# Swapping residues in a minibinder for the TIR-like protein DUF1863

The target is the TIR-like protein DUF1863 from an unclassified Fibrobacter, possibly a single domain of it.

Target sequence: MPAPVVKRNKLFFSYTLRDGVVSNSLLSEIYTILVKTYDIFIDLLHNDSIDKQARVLNELKSSQYVFVLKTPMLEESSWVDIEIAETRKMGIPLFFIDLKEGCSNDEKIKKITSFVQSTIKEKK

Starting minibinder: GKTRRYEYKTASLIVADDGKILFRDKKRNEYILVETDTLEEGARRMIDSLLMYYGDFKDTLKAVEILKEYIN

The two are predicted to dock like this:
């Protein structure tokens, strides 16, 4: 049998943990909400491989949408830079979502999940 | 709420009265969303993102100039 037909859009999330705006708890809550509708890759939650960088690039390659969670120290992450460059090389739609420091997790969750759902549900 | 749309050859900028600002790079099919409590804060944050990720594109600089109109 060939590989199964992918029924769900696969979403890749790119982020940094450096500034504390994105945390394990935030990512876990977003995953819990979005996994009901989409296939989700979040490196912090899902990557248990020995070669973590190779895993991330393989997951990126199979993604339909890339969402970058833009926070104050995002530009200091060379890994996020690599993920953005690979996304552009592959031609995958790329979305930057600005997350203000000082917002509650509930506000961040609402912003991220609303944008993801409106973006994919209704082509702009 | 009112929405202002600025269309350029390779980019578009949407500024909504409710504090949502959306930028599209048409060539790469890329988007930046900023949503803040005030339009001034949103404009500052969008300018920072545009200069970081698109800074030397002609249409990006046009969007930056428009966004500066919301800053005092």
């Amino acid at each position: 049998m060939p590989a199964p037909v992918v029924k769900r859009n696969k979403l890749f999330f790119s982020y940094t943990l450096r500034d504390g705006v994105v945390s394990n708890s935030l990512l876990s809550e977003i995953y819990t909400i979005l996994v009901k509708t989409y296939d989700i890759f979040i490196d912090l939650l899902h990557n248990d491989s020995i070669d973590k960088q190779a895993r991330v690039l393989n997951e990126l390659k199979s993604s339909q949408y890339v969402f970058v969670l833009k926070t104050p120290m995002l530009e200091e992450s060379s890994w996020v830079d690599i993920e953005i460059a690979e996304t552009r090389k592959m031609g995958i739609p790329l979305f930057f979502i600005d997350l203000k420091e000082g917002c509650s997790n509930d506000e961040k969750i609402k912003k991220i999940t609303s944008f993801v759902q409106s973006t994919i549900k209704e082509k702009k | 709420g009112k929405t202002r749309r600025y269309e350029y050859k390779t980019a578009s900028l949407i500024v909504a009265d409710d504090g949502k600002i959306l930028f599209r790079d048409k060539k790469r099919n890329e988007y930046i969303l900023v949503e803040t409590d005030t339009l001034e804060e949103g404009a500052r944050r969008m300018i920072d993102s545009l200069l970081m990720y698109y800074g030397d594109f002609k249409d990006t600089l046009k969007a930056v100039e428009i966004l500066k109109e919301y800053i005092n």

Every structure and binding call here comes from prediction, not from measurement.

## 1. What happens when the binder takes Y31E and E35G?

Result: Predicted affinity falls sharply, so the starting design remains the incumbent, the best design so far.

Both positions sit on the binder's fourth strand, which pairs with a target strand. Y31 forms backbone hydrogen bonds with target L94 and F96 and rests against F95, while E35 lies against target K111 and hydrogen bonds to it through the backbone. The variant cannot be placed reliably on the target. Glutamate at 31 brings charge to a hydrophobic spot, and glycine at 35 may loosen the strand, so either could be responsible.

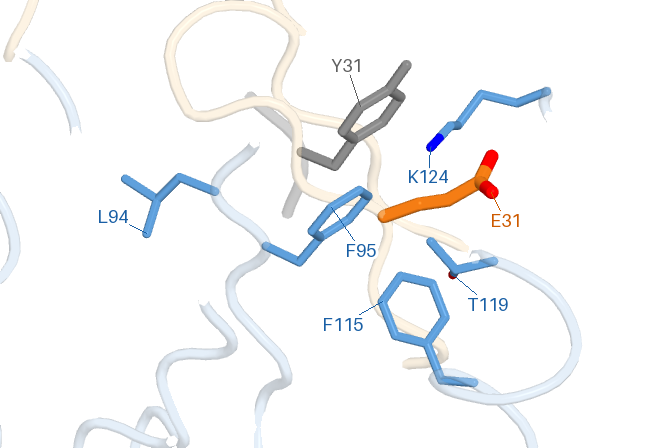
Y31E overlaid on the earlier pose near target L94, F95 and F115, with the old side chain gray, the new one orange and target residues blue. Only one of the repeated predictions is pictured each time, with dashes for its possible hydrogen bonds; some don't hold up in repeat predictions, and the text doesn't count them.

## 2. How does the pair E30L and I32V fare?

Result: This variant is expected to be a weaker binder, and the incumbent stays.

On the same binder strand, E30 forms a salt bridge with target R88 and touches L94, while I32 leans on target F96. No dependable pose emerges after the swaps. Leucine cannot pair with arginine's charge, and valine offers the phenylalanine ring less surface, but their separate costs are unknown.

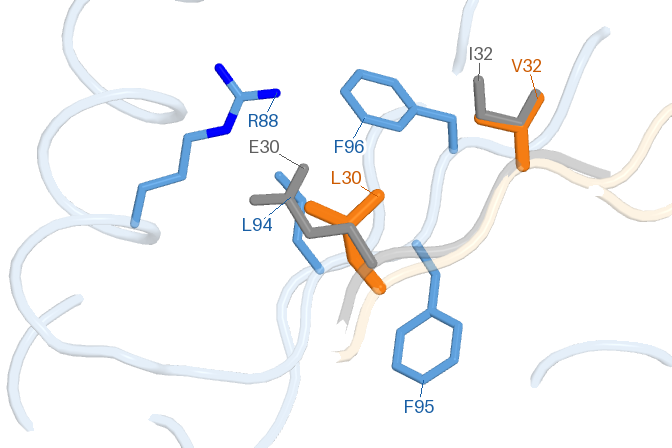
E30L and I32V overlaid on the earlier pose, with target R88, L94, F95 and F96.

## 3. What do E30Y, E35D and E41A do together?

Result: The trio is expected to reduce affinity greatly and is dropped.

Binder E30 and E41, the latter on the first helix, form salt bridges with target R88 and K100 respectively. Neither tyrosine nor alanine can replace that charge, and aspartate at 35 has less reach along target K111. The binding mode becomes uncertain, plausibly because several anchors weaken at once.

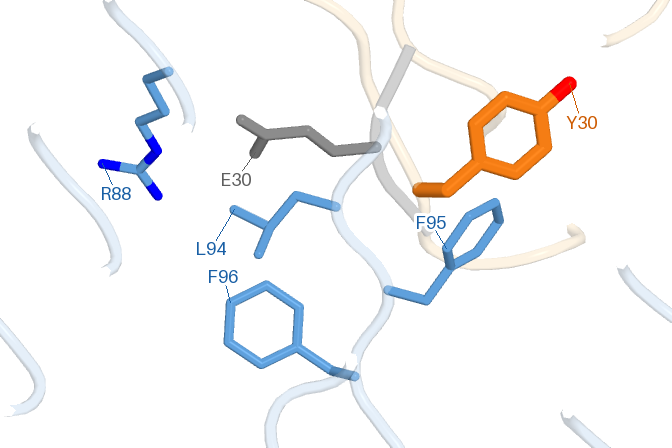
E30Y beside target R88, L94, F95 and F96.

## 4. What comes of G1S with L33F?

Result: Predicted affinity rises substantially, and this variant becomes the incumbent.

Binder position 1 makes no lasting target contact as glycine or serine. At 33, in the pairing strand, phenylalanine keeps leucine's backbone hydrogen bonds to target F96 and D98 and its contact with F115. Elsewhere, binder D37 loses its salt bridge to target K100.

A larger, aromatic side chain may fit better against F115. That makes L33F the likelier contributor, although it is not tested alone.

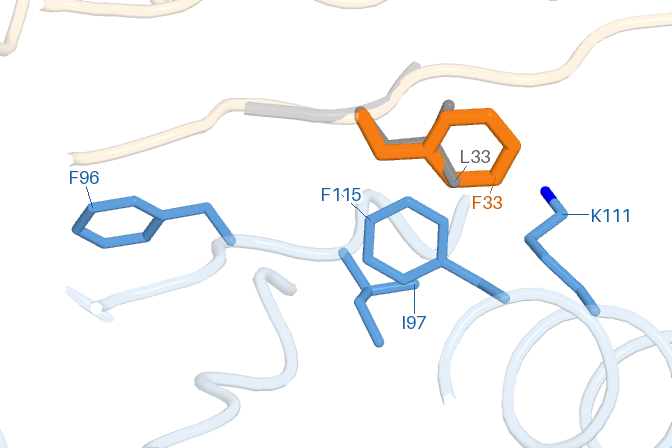
L33F among target F96, I97, K111 and F115.

## 5. What does E30Y do by itself?

Result: Predicted affinity is far lower, so the binder keeps E30.

This swap alone is enough to leave the binder without a well-defined pose. Glutamate had both touched target L94 and paired with R88. Since leucine and tyrosine can offer packing but no negative charge, and both appear only in losing variants, the salt bridge is probably what matters.

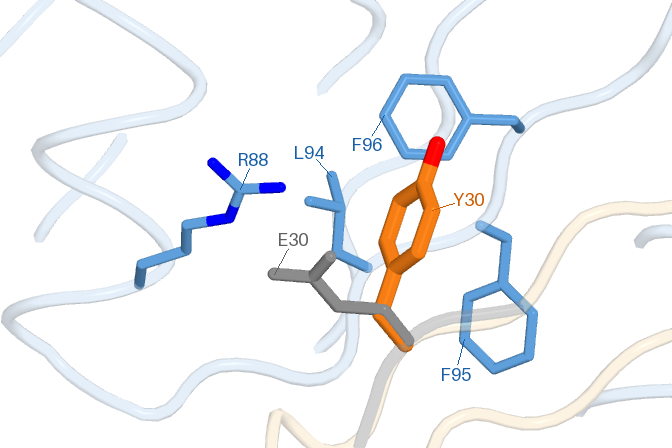
E30Y overlaid on the earlier pose, near target R88 and L94.

## 6. How does the binder respond to Y31V?

Result: Predicted affinity is essentially unchanged, and the incumbent keeps Y31.

Valine preserves the backbone hydrogen bonds to target L94 and F96 and still touches F95. It gives up the packing and hydrogen bond that tyrosine makes with target K123 in the incumbent, and binder L22 loses contact with target F115. Those extras seem dispensable here: a small, strand-friendly hydrophobic residue does the job.

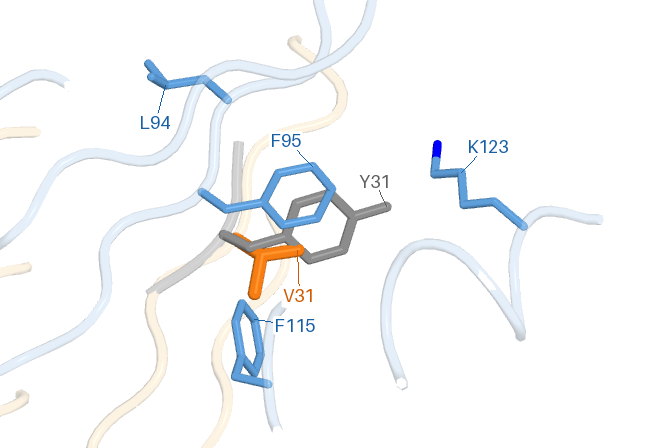
Y31V with target L94, F95, F115 and K123.

## 7. What is the effect of E41Y and R45Y?

Result: The variant is expected to be a much weaker binder and is set aside.

These neighbors on the binder's first helix complement the target's charges. E41 pairs with target K100, while R45 pairs with D98 and lies against K100. With tyrosines in their place, no convincing complex is predicted. Lost charge pairing is a reasonable explanation, though the added bulk could also interfere.

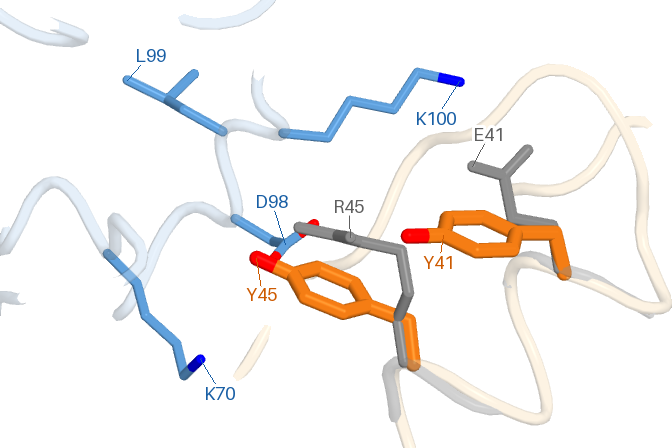
E41Y and R45Y overlaid on the earlier pose, near target K70, D98, L99 and K100.

## 8. Where does E7K leave the design?

Result: The swap is expected to enhance affinity, and K7 joins the incumbent.

Position 7 is on the binder's first strand, and neither glutamate nor lysine holds a contact with the target. The charge reversal might act through the binder's own fold or through longer-range electrostatics, but the contacts do not explain the gain.

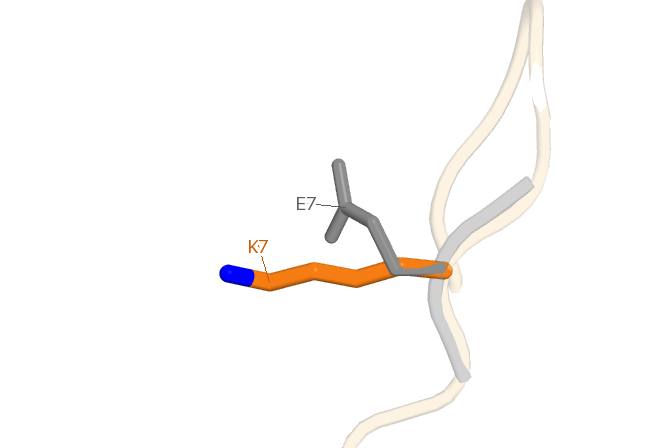
E7K, with no target residue near enough to show.

## 9. What follows from L22Y and E41D?

Result: Predicted affinity drops steeply, and neither swap is kept.

On the binder's third strand, tyrosine at 22 touches target F115 just as leucine did. Aspartate at 41 retains the salt bridge to target K100 but no longer packs against it, and binder F33 gains a contact with target K111.

These modest changes hardly account for so large a loss. Tyrosine may fit poorly beside F115, or aspartate may be too short and less suited to a helix.

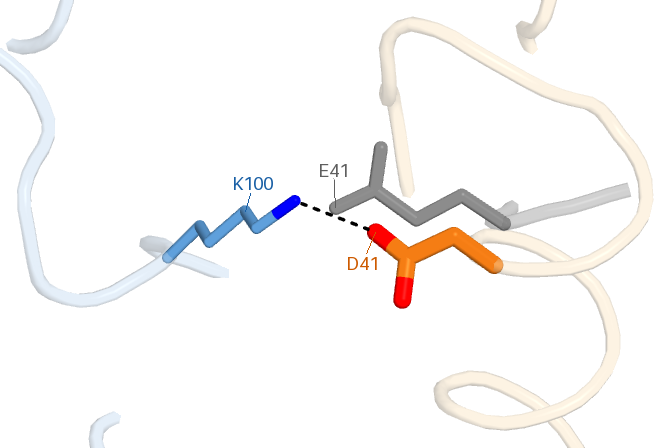
E41D next to target K100.

## 10. How do R28Q and S49Y play out?

Result: A large fall in predicted affinity leaves the incumbent in place.

Binder R28, in a loop, rests against target R88 despite their matching charges. S49, on the first helix, touches target K70. The variant has no trustworthy pose, so any relief from removing the repulsion is hidden. Tyrosine may crowd K70, or the arginine's packing may be useful in its own right.

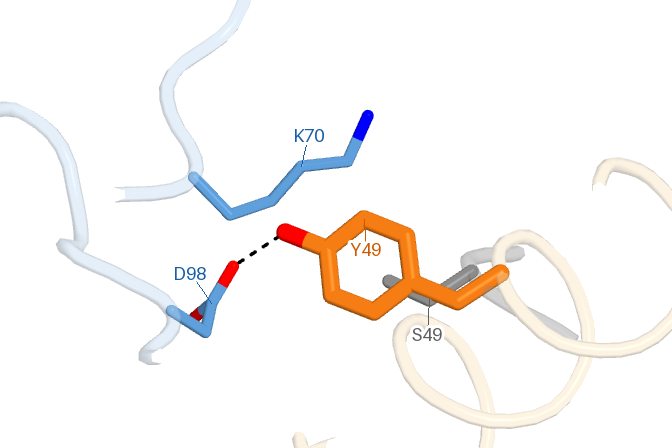
S49Y beside target K70 and D98.

## 11. What happens with F33V and E35Y?

Result: Predicted affinity is lower, so F33 and E35 stay.

Binder V33 keeps the strand pairing and the contact with target F115, and also touches I97. Y35 lies against target I97, L99 and K111, exchanging the backbone hydrogen bond to K111 for backbone pairing with D98 and K100.

Nearby contacts rearrange too. Binder D37 takes over the K100 salt bridge from E41, and binder R45 leaves K100 to hydrogen bond with the target's L99 backbone. New contacts evidently do not guarantee a better design. Losing the ring at 33 may be the cost, consistent with variant 4, but E35Y could share the blame.

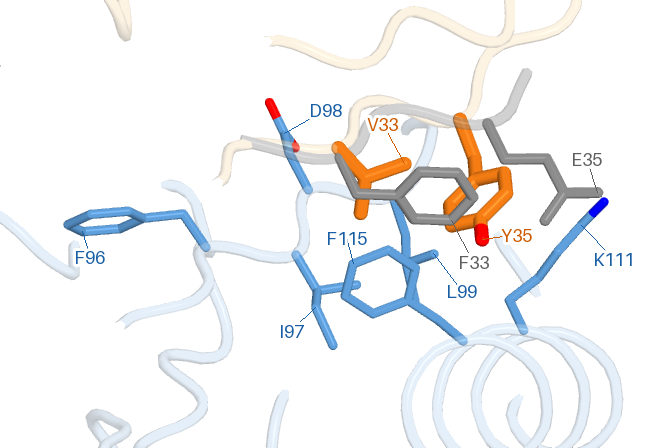
F33V and E35Y with target F96, I97, D98, L99, K111 and F115.

## 12. What do G42S, S49Q and Y53L bring?

Result: This variant is expected to be a stronger binder, and all three swaps carry forward.

All lie on the binder's first helix. Position 42 has no persistent target contact before or after. Glutamine at 49 still touches target K70 and adds hydrogen bonds to K70 and D98, while leucine at 53 packs against K70 and F96 as tyrosine did.

The new hydrogen bonds are the most visible change. However, replacing glycine may also steady the helix, and leucine may sit more comfortably against F96.

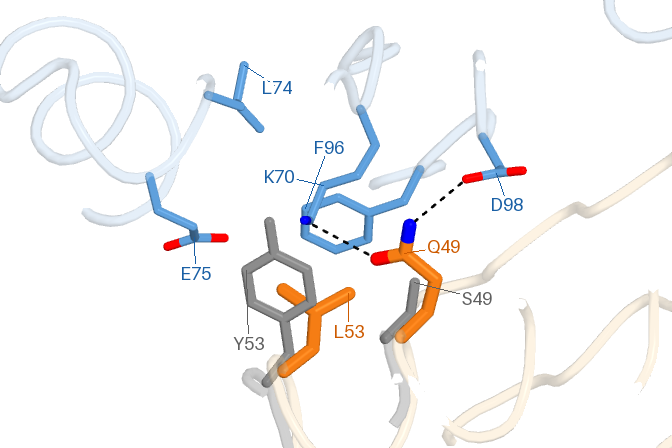
S49Q and Y53L near target K70, L74, E75, F96 and D98.

## 13. What does the reversal Q49S do?

Result: Predicted affinity holds about level, and the incumbent retains Q49.

Binder S49 touches target K70 and hydrogen bonds to it, but does not bond to D98. Glutamine's link to D98 therefore seems to add little, which points to G42S, Y53L or both as the source of the previous gain.

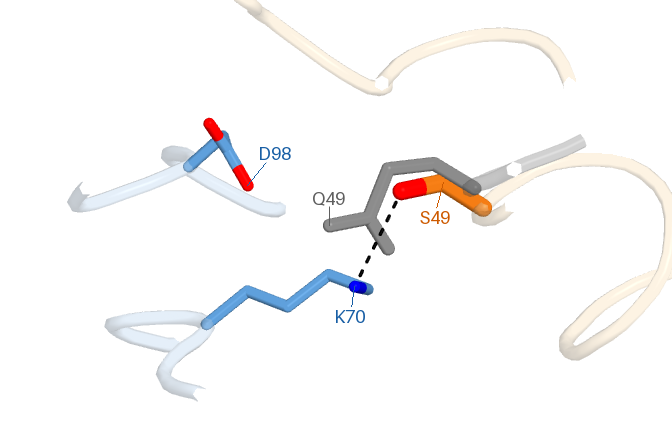
Q49S with target K70 and D98.

## 14. How does the design handle L13A and L53Y?

Result: These swaps are expected to reduce affinity markedly, and both are discarded.

The restored binder Y53 touches target K70 but loses leucine's contact with F96, and binder Q49 loses its hydrogen bond to K70. This fits a preference for leucine at 53. Yet L13, on the binder's second strand and without steady target contact, may support the fold, so shrinking it to alanine could also hurt.

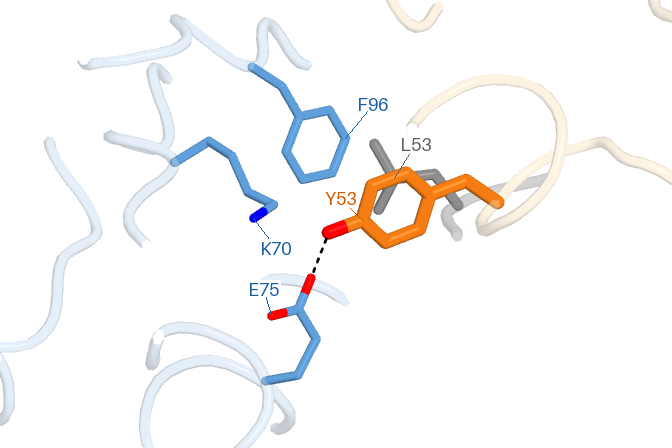
L53Y beside target K70, E75 and F96.

## 15. What is the outcome of R24H and D25N?

Result: Predicted affinity is higher, making this variant the incumbent.

Both positions are on the binder's third strand, and neither engages the target consistently before or after the swaps. Replacing adjacent opposite charges with largely neutral side chains might adjust the sheet that presents the pairing strand. The contacts themselves offer no explanation.

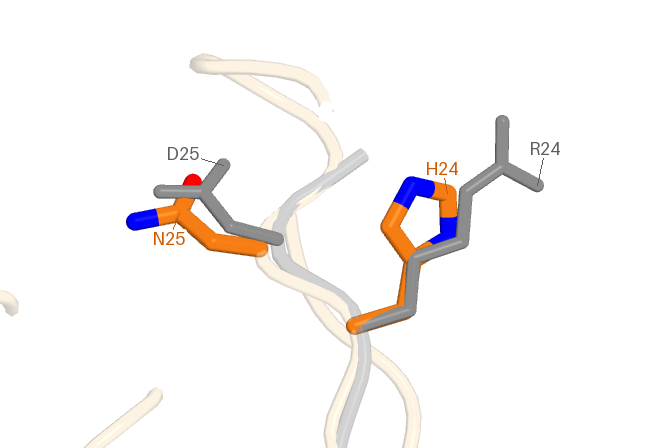
R24H and D25N, with no target residue close enough to draw.

## 16. What results from R28A, Y31I and E35D?

Result: Predicted affinity is much lower, and the incumbent stands.

Before the swaps, binder R28 rests on target R88, Y31 pairs with L94 and F96 while touching F95, and E35 makes a backbone hydrogen bond to K111. Afterward, the binder's position is unresolved.

Since valine is tolerated at 31, the similar isoleucine is the less likely culprit. Alanine at 28 removes the arginine's packing, and aspartate at 35 is a poor strand former, but neither is tested alone.

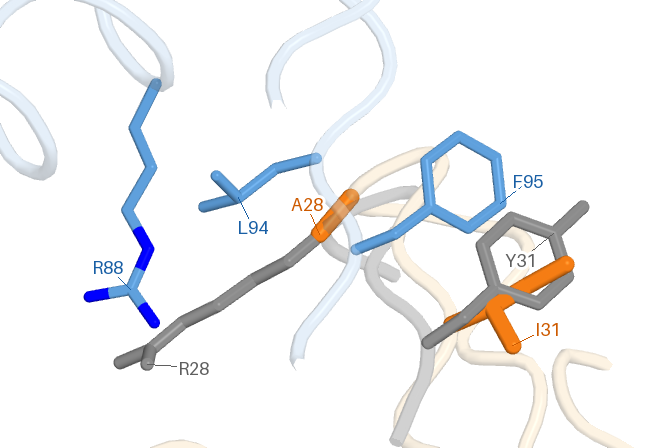
R28A and Y31I near target R88, L94 and F95.

## What this target wants from a binder

The best design overall is variant 15, which carries G1S, E7K, R24H, D25N, L33F, G42S, S49Q and Y53L. It has a confidently modelled interface and is expected to be a much stronger binder than the start.

Final minibinder: SKTRRYKYKTASLIVADDGKILFHNKKRNEYIFVETDTLEESARRMIDQLLMLYGDFKDTLKAVEILKEYIN

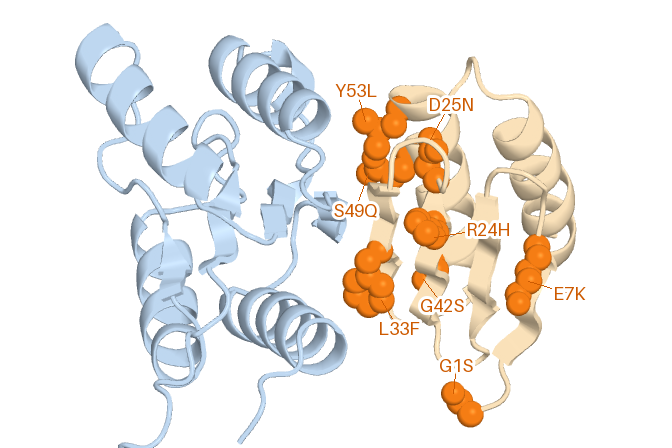
The final complex, with the target pale blue, the binder pale orange and side chains that differ from the start as orange spheres.

The predictions favor a binder strand that pairs with the target's backbone, using N29, Y31 and F33 against target L94, F96 and D98. Hydrophobic side chains line this pairing: tyrosine or valine at 31 for target F95, isoleucine at 32 for F96, and apparently phenylalanine at 33, alongside L22, for F115. From the binder's helix, leucine seems to suit position 53 against target K70 and F96, while glutamine and serine serve about equally at 49.

Around that core, the predictions favor complementary charges. Binder E30 opposite target R88 has the clearest support, and E41 opposite K100 and R45 opposite D98 also look worth keeping. Away from the interface, K7 and the H24/N25 pair help for reasons that remain unclear.

The predictions disfavor giving up E30's charge. They also caution against a charge at 31, tyrosine at 22, 41, 45 or 49, and replacing L13, R28 or E35, though these warnings rest on combined swaps.